Changing a minibinder against a GntR family regulator

The target is a bacterial transcriptional regulator of the GntR family.

Target sequence: MINFDEEIPIYLQIMDFIKKEVVKGKLKGGDKLPSVRELAEMLKVNPNTVQKAYQELEREGITYTLRGIGSFVTQDGKKIEELKKKMAEDVLERFCKDMRDLGFSDEDIIALLQGYLKEVK

Starting binder sequence: DIEDDSPEEYERKRKAAISNFGRIAWDFLEDWKRRNGAERLDAEENKAFLREALQNPEFRRAFRLFRRYDDDGDDDDADD

Predicted complex (target, then binder):
Amino acid sequence: MINFDEEIPIYLQIMDFIKKEVVKGKLKGGDKLPSVRELAEMLKVNPNTVQKAYQELEREGITYTLRGIGSFVTQDGKKIEELKKKMAEDVLERFCKDMRDLGFSDEDIIALLQGYLKEVK
Amino acid sequence: DIEDDSPEEYERKRKAAISNFGRIAWDFLEDWKRRNGAERLDAEENKAFLREALQNPEFRRAFRLFRRYDDDGDDDDADD
């Protein structure tokens, strides 16, 4: 389940969760999302909030909807690659900002990251 | 026959039927959009698409199997 952050609108967090499931391949192209009511019950949120999240996912091209039938994950592989790249860029931007706030130079960040990746794999 | 399936086998068949319909519906929807110059379907275009798609035996078979396994496909049709 999603552990909601009170500082972020709930519908954005629902969208983020679904996007991560798609990018990780856990939700594949053509897979059906739960109905608005089912997901609202599972997450204990207002159905209107889930509906807003689903509408925005469709607007972004991550899902497609057949009215009266359901919402499905896009089969547009280029859209999924674009999503994955954008999410990675956001992570990198946040990481670099946080490291600079701690006082690390760009050279230090690179060296620390390279060392970390060698050890963790 | 789904009546004889274990819970695990039933769920596997359910997921496959639902995903297969999603994939087929995508192909039909993209083709319809291309032929009609649409990017996103409004409510009337959605009805027109489904009327046409349901005349195709492949779409109809996939849709009927989907309906057998999916009993929560009711999404909101809020007025825009």

All structures and changes in binding described here are computed predictions, not laboratory measurements.

What does S19G/D42N do to the starting binder? Prediction: modelled binding is essentially unchanged. Without its hydroxyl, binder position 19 in the first helix gives up a hydrogen bond to target D31, which appears dispensable. Loop position 42 has no lasting contact either way. The starting design remains the baseline.

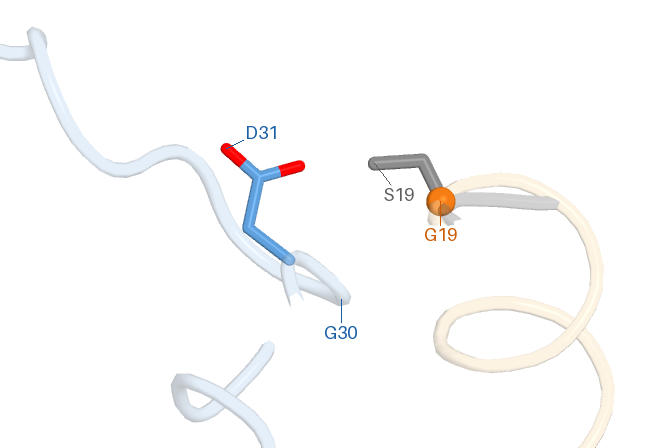
S19G beside target G30 and D31, with the old side chain gray, the new one orange and target residues blue. Each close-up shows one of several predicted models, with close polar atoms joined by dashes; the description keeps to bonds found in a majority of the models.

How does R23Y/A43K/F66M fare? Prediction: the modelled interaction gets much weaker. In the baseline, binder R23 rests on target Q75, A43 on target R67, and F66 against target K32, I69 and F72. The candidate cannot be placed reliably, so the loss cannot be traced to any one site.

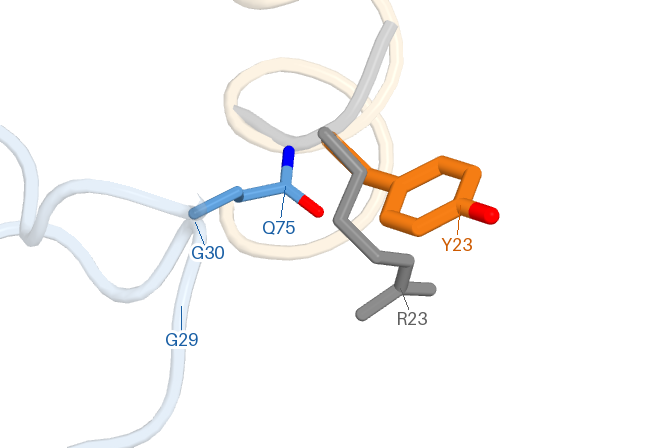
R23Y with target G29, G30 and Q75.

What about W26L/D76V/A78E? Prediction: this combination is expected to be very damaging. Binder W26 spreads across target Y64, T74, Q75 and D76, while the binder's own D76 and A78, in its tail, only graze the target. No dependable pose emerges. Leucine may be too small to replace the broad ring, though the tail changes could also contribute.

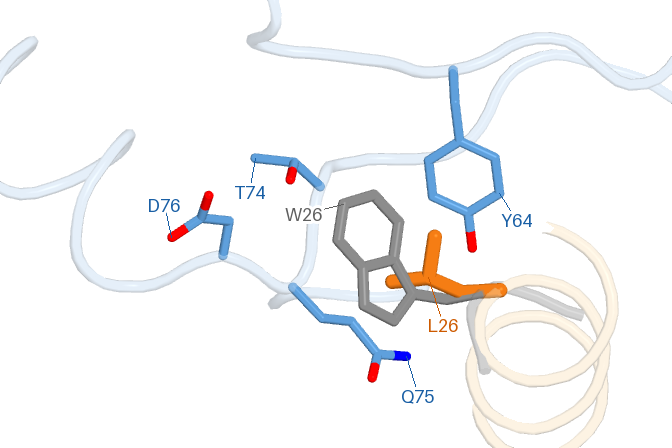
W26L with target Y64, T74, Q75 and D76.

What follows from G22K/R40K? Prediction: computed binding is greatly reduced, with no convincing arrangement of the complex. Binder R40 had leaned on target E58, and G22 had made a backbone hydrogen bond to target Y64. Glycine lets a helix approach closely, so a long side chain there may crowd the target.

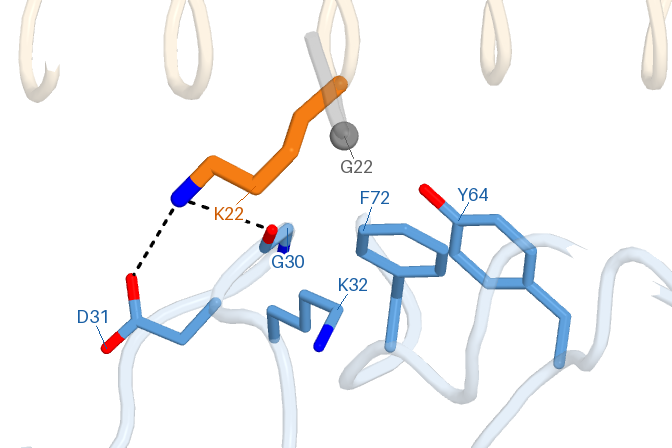
G22K among target D31, K32, Y64 and F72.

How does S19G/D76T/A78L compare? Prediction: the changes are tolerated in the model, without a gain. The binder's tail makes fuller contact, with T76 against target S35 and G70, and L78 against target V36 and Q51, bonding to the latter through its backbone. G19 again lacks the bond to target D31. The baseline stays.

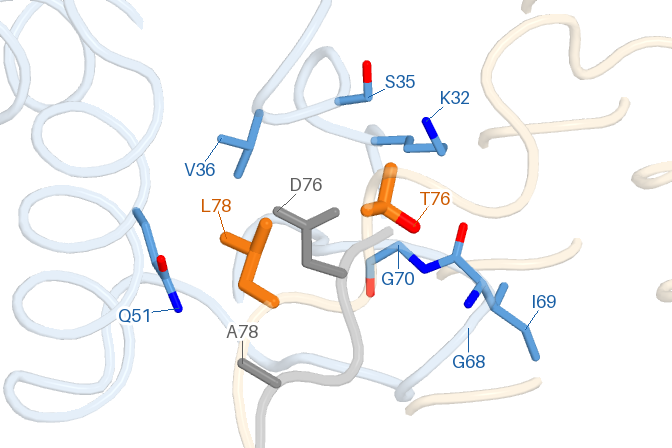
D76T/A78L near target S35, V36, Q51 and G70, with the old binder laid onto the new pose.

Does R40H/D74K make a difference? Prediction: modelled binding stays about level. The binder shifts, bringing its D72 against target E38. Binder H40 only brushes target E58, and K74 loses the aspartate's faint contact with target S35. Close packing by R40 therefore seems unnecessary, which points toward G22K in the earlier pair.

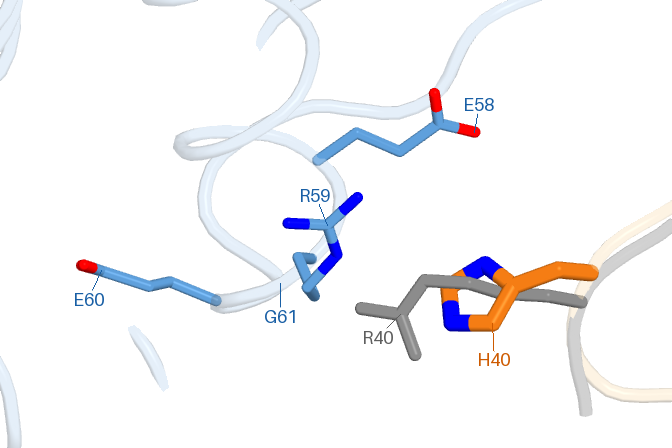
R40H beside target E58, R59, E60 and G61.

What happens with I18N/D76T/A78L? Prediction: the modelled interaction gets stronger. Binder N18 lies against target K32, as isoleucine did, T76 meets target G70, and L78 finds no consistent partner. The same tail changes were neutral alongside S19G, hinting that a polar amide at 18 suits the neighboring lysine, but the contacts do not clearly explain the gain. All three changes enter the baseline.

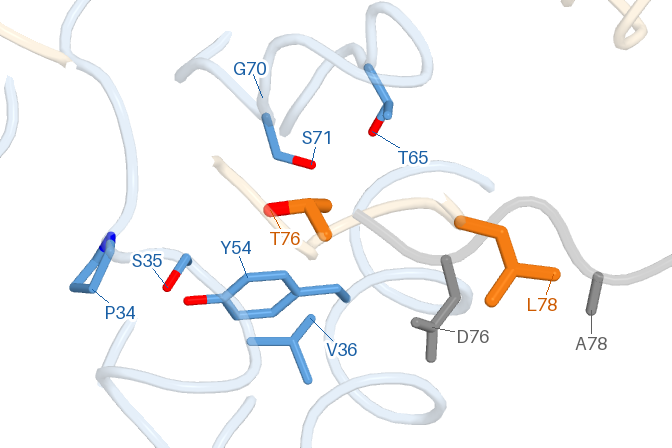
D76T/A78L near target S35, V36, Y54 and G70, with the old binder laid onto the new pose.

Where does N18L/F21Y/R40G take this baseline? Prediction: expected binding drops sharply, and the pose becomes uncertain. Binder F21 had nestled against target L66, I69 and F72, a greasy patch where a tyrosine hydroxyl could be costly to bury. The candidate also removes the amide beside target K32 and the side chain beside target E58, so the cause is unresolved.

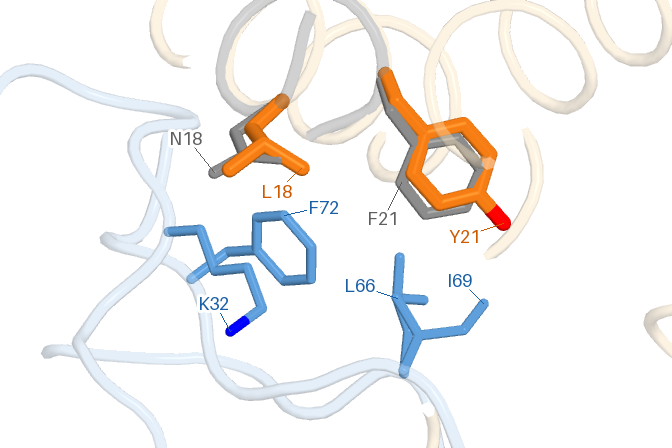
F21Y/N18L with target K32, L66, I69 and F72.

And G22E/L29K/D77L? Prediction: the set is highly damaging to modelled binding, leaving no trustworthy pose. It puts charges where binder G22 bonded to target Y64 and binder L29 touched target Y64 and L66, and removes an acid beside target R67. Crowding at 22 is again plausible, though not isolated.

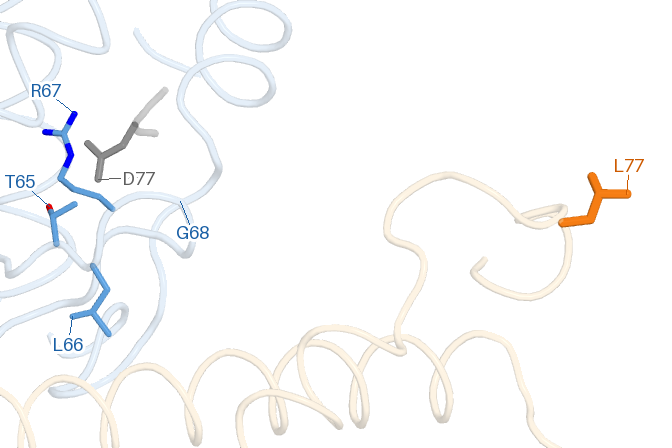
D77L near target T65, L66, R67 and G68, with the candidate laid onto the earlier design's pose.

What is the effect of D42N/N46Q? Prediction: computed binding is improved. Binder N42 gains a backbone hydrogen bond to target R67. In the second helix, Q46 keeps the contact and hydrogen bond with that arginine and also reaches target L66, probably thanks to its extra carbon. Elsewhere, binder T76 pairs backbones with target G68, while binder L29 leaves target L66. D42N was neutral beside S19G, so Q46 may matter more, but both changes join the baseline.

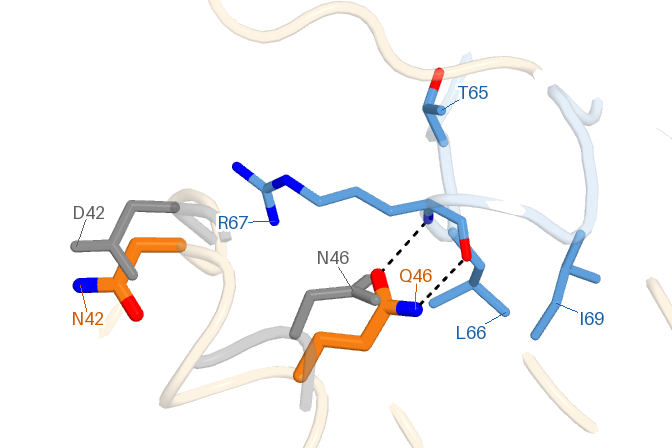
N46Q/D42N with target T65, L66, R67 and I69.

How does A38L/D77Y turn out? Prediction: it is tolerated, leaving modelled binding and the baseline as they were. Binder position 38 stays off the interface. Y77 trades a salt bridge with target R67 for a hydrogen bond, and lies against target T65 and R67. Binder W26 gains a backbone bond to target Y64, perhaps helping offset contacts lost by binder T76 and L78.

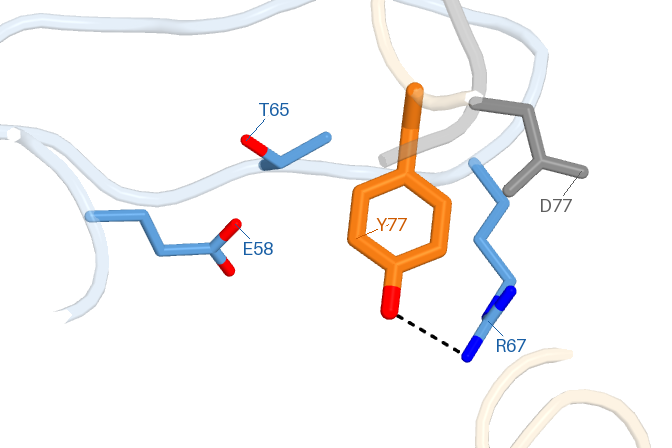
D77Y with target E58, T65 and R67.

What comes of N18I/A43E/L78D? Prediction: the modelled interaction is far weaker. Binder I18 still touches target K32, and E43 adds a salt bridge to target R67. However, binder L78, which in this baseline sits against target Y54, Q55 and T65, becomes an aspartate that merely skims target S35. Binder Q46 also stops packing against target L66 and R67. The lost packing may outweigh the new charge pair.

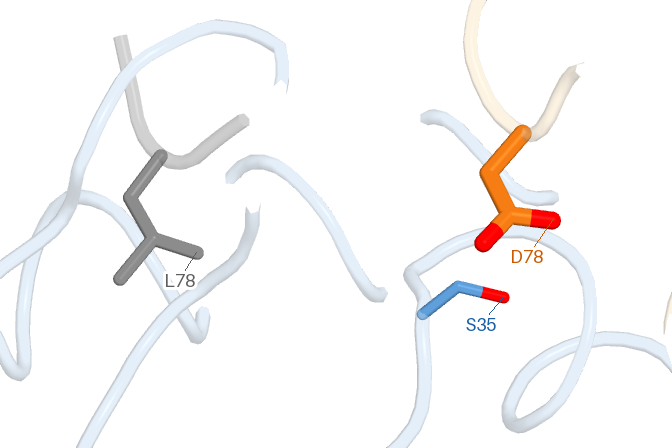
L78D near target S35, with the old binder laid onto the new pose.

What does L54S/D77Y bring? Prediction: expected binding is reduced. Binder Y77 again meets target T65 and R67, now without the hydrogen bond, and the tail loses contacts with target G68, Y54 and Q55. Binder position 54 has no regular target contact. Since D77Y was tolerated earlier, serine may act indirectly by unsettling the second helix.

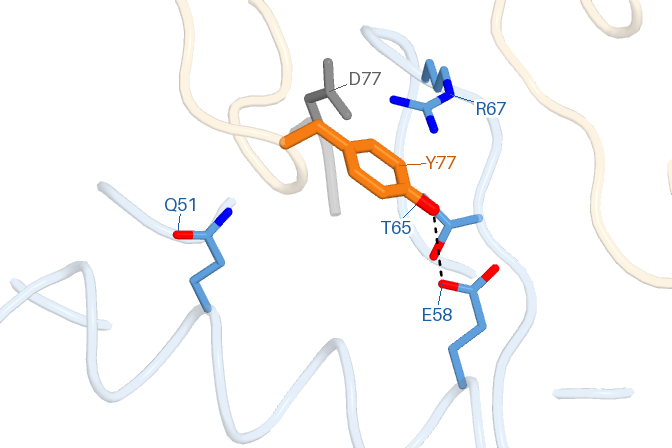
D77Y with target Q51, E58, T65 and R67.

Does S19G/D70N alter the picture? Prediction: computed binding holds steady. The bond from binder position 19 to target D31 disappears once more, and N70 only grazes target K32. Binder R23 gains a bond to the backbone of target G29, and binder L29 regains target L66, while binder D74 leaves target G70. Neither change is kept.

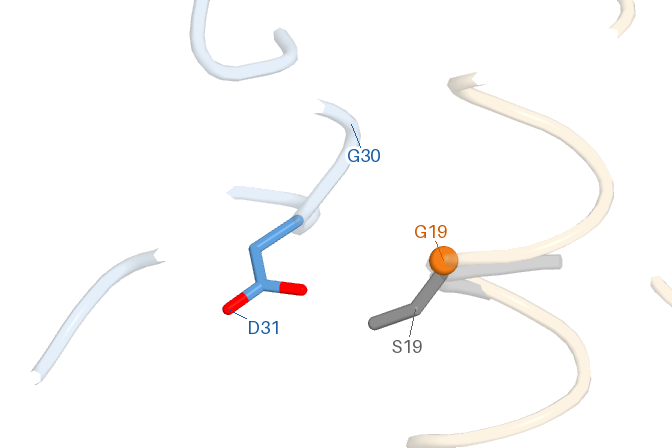
S19G beside target G30 and D31.

How does the complex respond to W26F/Q46D/L78E? Prediction: modelled binding is much reduced. Binder F26 keeps the tryptophan's partners. D46, however, loses target L66 and the bond to the backbone of target R67, and E78 makes only glancing contact. Backbone bonds from the tail to target G68 and Q51 also go. The new acids look the likelier cause, although neither is tested alone.

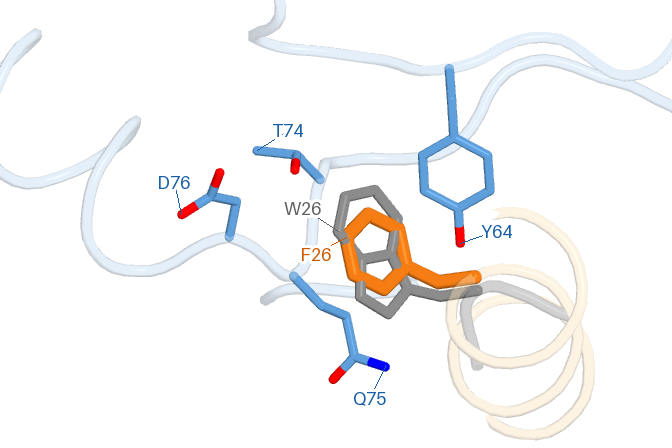
W26F with target Y64, T74, Q75 and D76.

What about W26Y/W32F/L50M? Prediction: these changes are expected to be tolerated, with no advantage. Binder Y26 holds target Y64 and Q75 but not target T74 and D76, suggesting a smaller ring can suffice. Binder M50 sits more firmly on target I69, position 32 stays off the interface, and binder F66 loses target F72. The baseline stands.

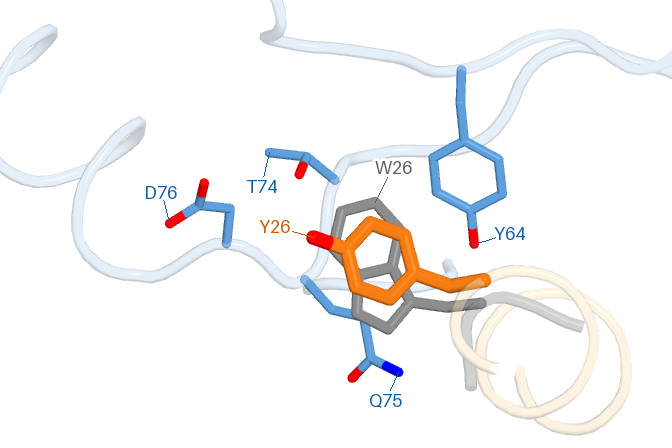
W26Y with target Y64, T74, Q75 and D76.

The best design overall carries I18N/D42N/N46Q/D76T/A78L. Its predicted binding is greatly improved over the start, and its interface is modelled with confidence.

Final binder sequence: DIEDDSPEEYERKRKAANSNFGRIAWDFLEDWKRRNGAERLNAEEQKAFLREALQNPEFRRAFRLFRRYDDDGDDTDLDD

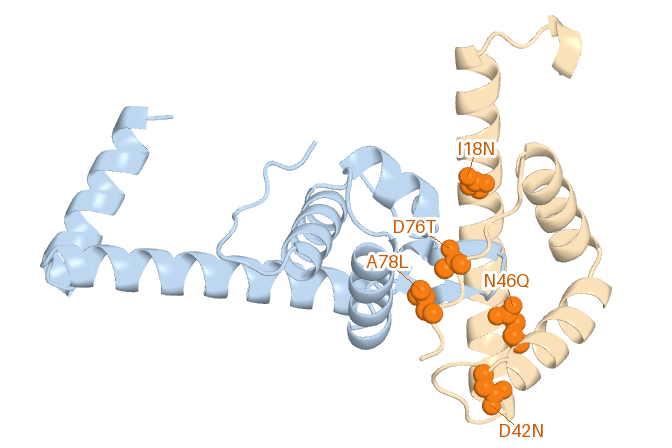
The final complex, with the target pale blue, the binder pale orange and side chains that differ from the start as orange spheres.

The predictions favor a binder that covers the target's Y64, L66, I69 and F72 with nonpolar side chains, here binder F21, W26, L29, F49, F63 and F66. Position 26 seems to want an aromatic ring, with tyrosine tolerated, and glycine appears best at 22. Around this core, they favor neutral amides: binder N18 beside target K32, N42 bonding through backbone to target R67, and Q46 reaching target L66 and R67.

In the binder's tail, the favored design sets D74 against target K32, D75 against target R37, and D77 and D79 against target R67. Binder T76 bonds to the backbone of target G68, and L78 supplies a nonpolar surface for target Y54, Q55 and T65. Binder S19 and R40 look replaceable. Because every candidate combines changes, the warnings are inferences: avoid long charged side chains at binder position 22, a small nonaromatic one at 26, acids at 46 or 78, and serine in place of L54.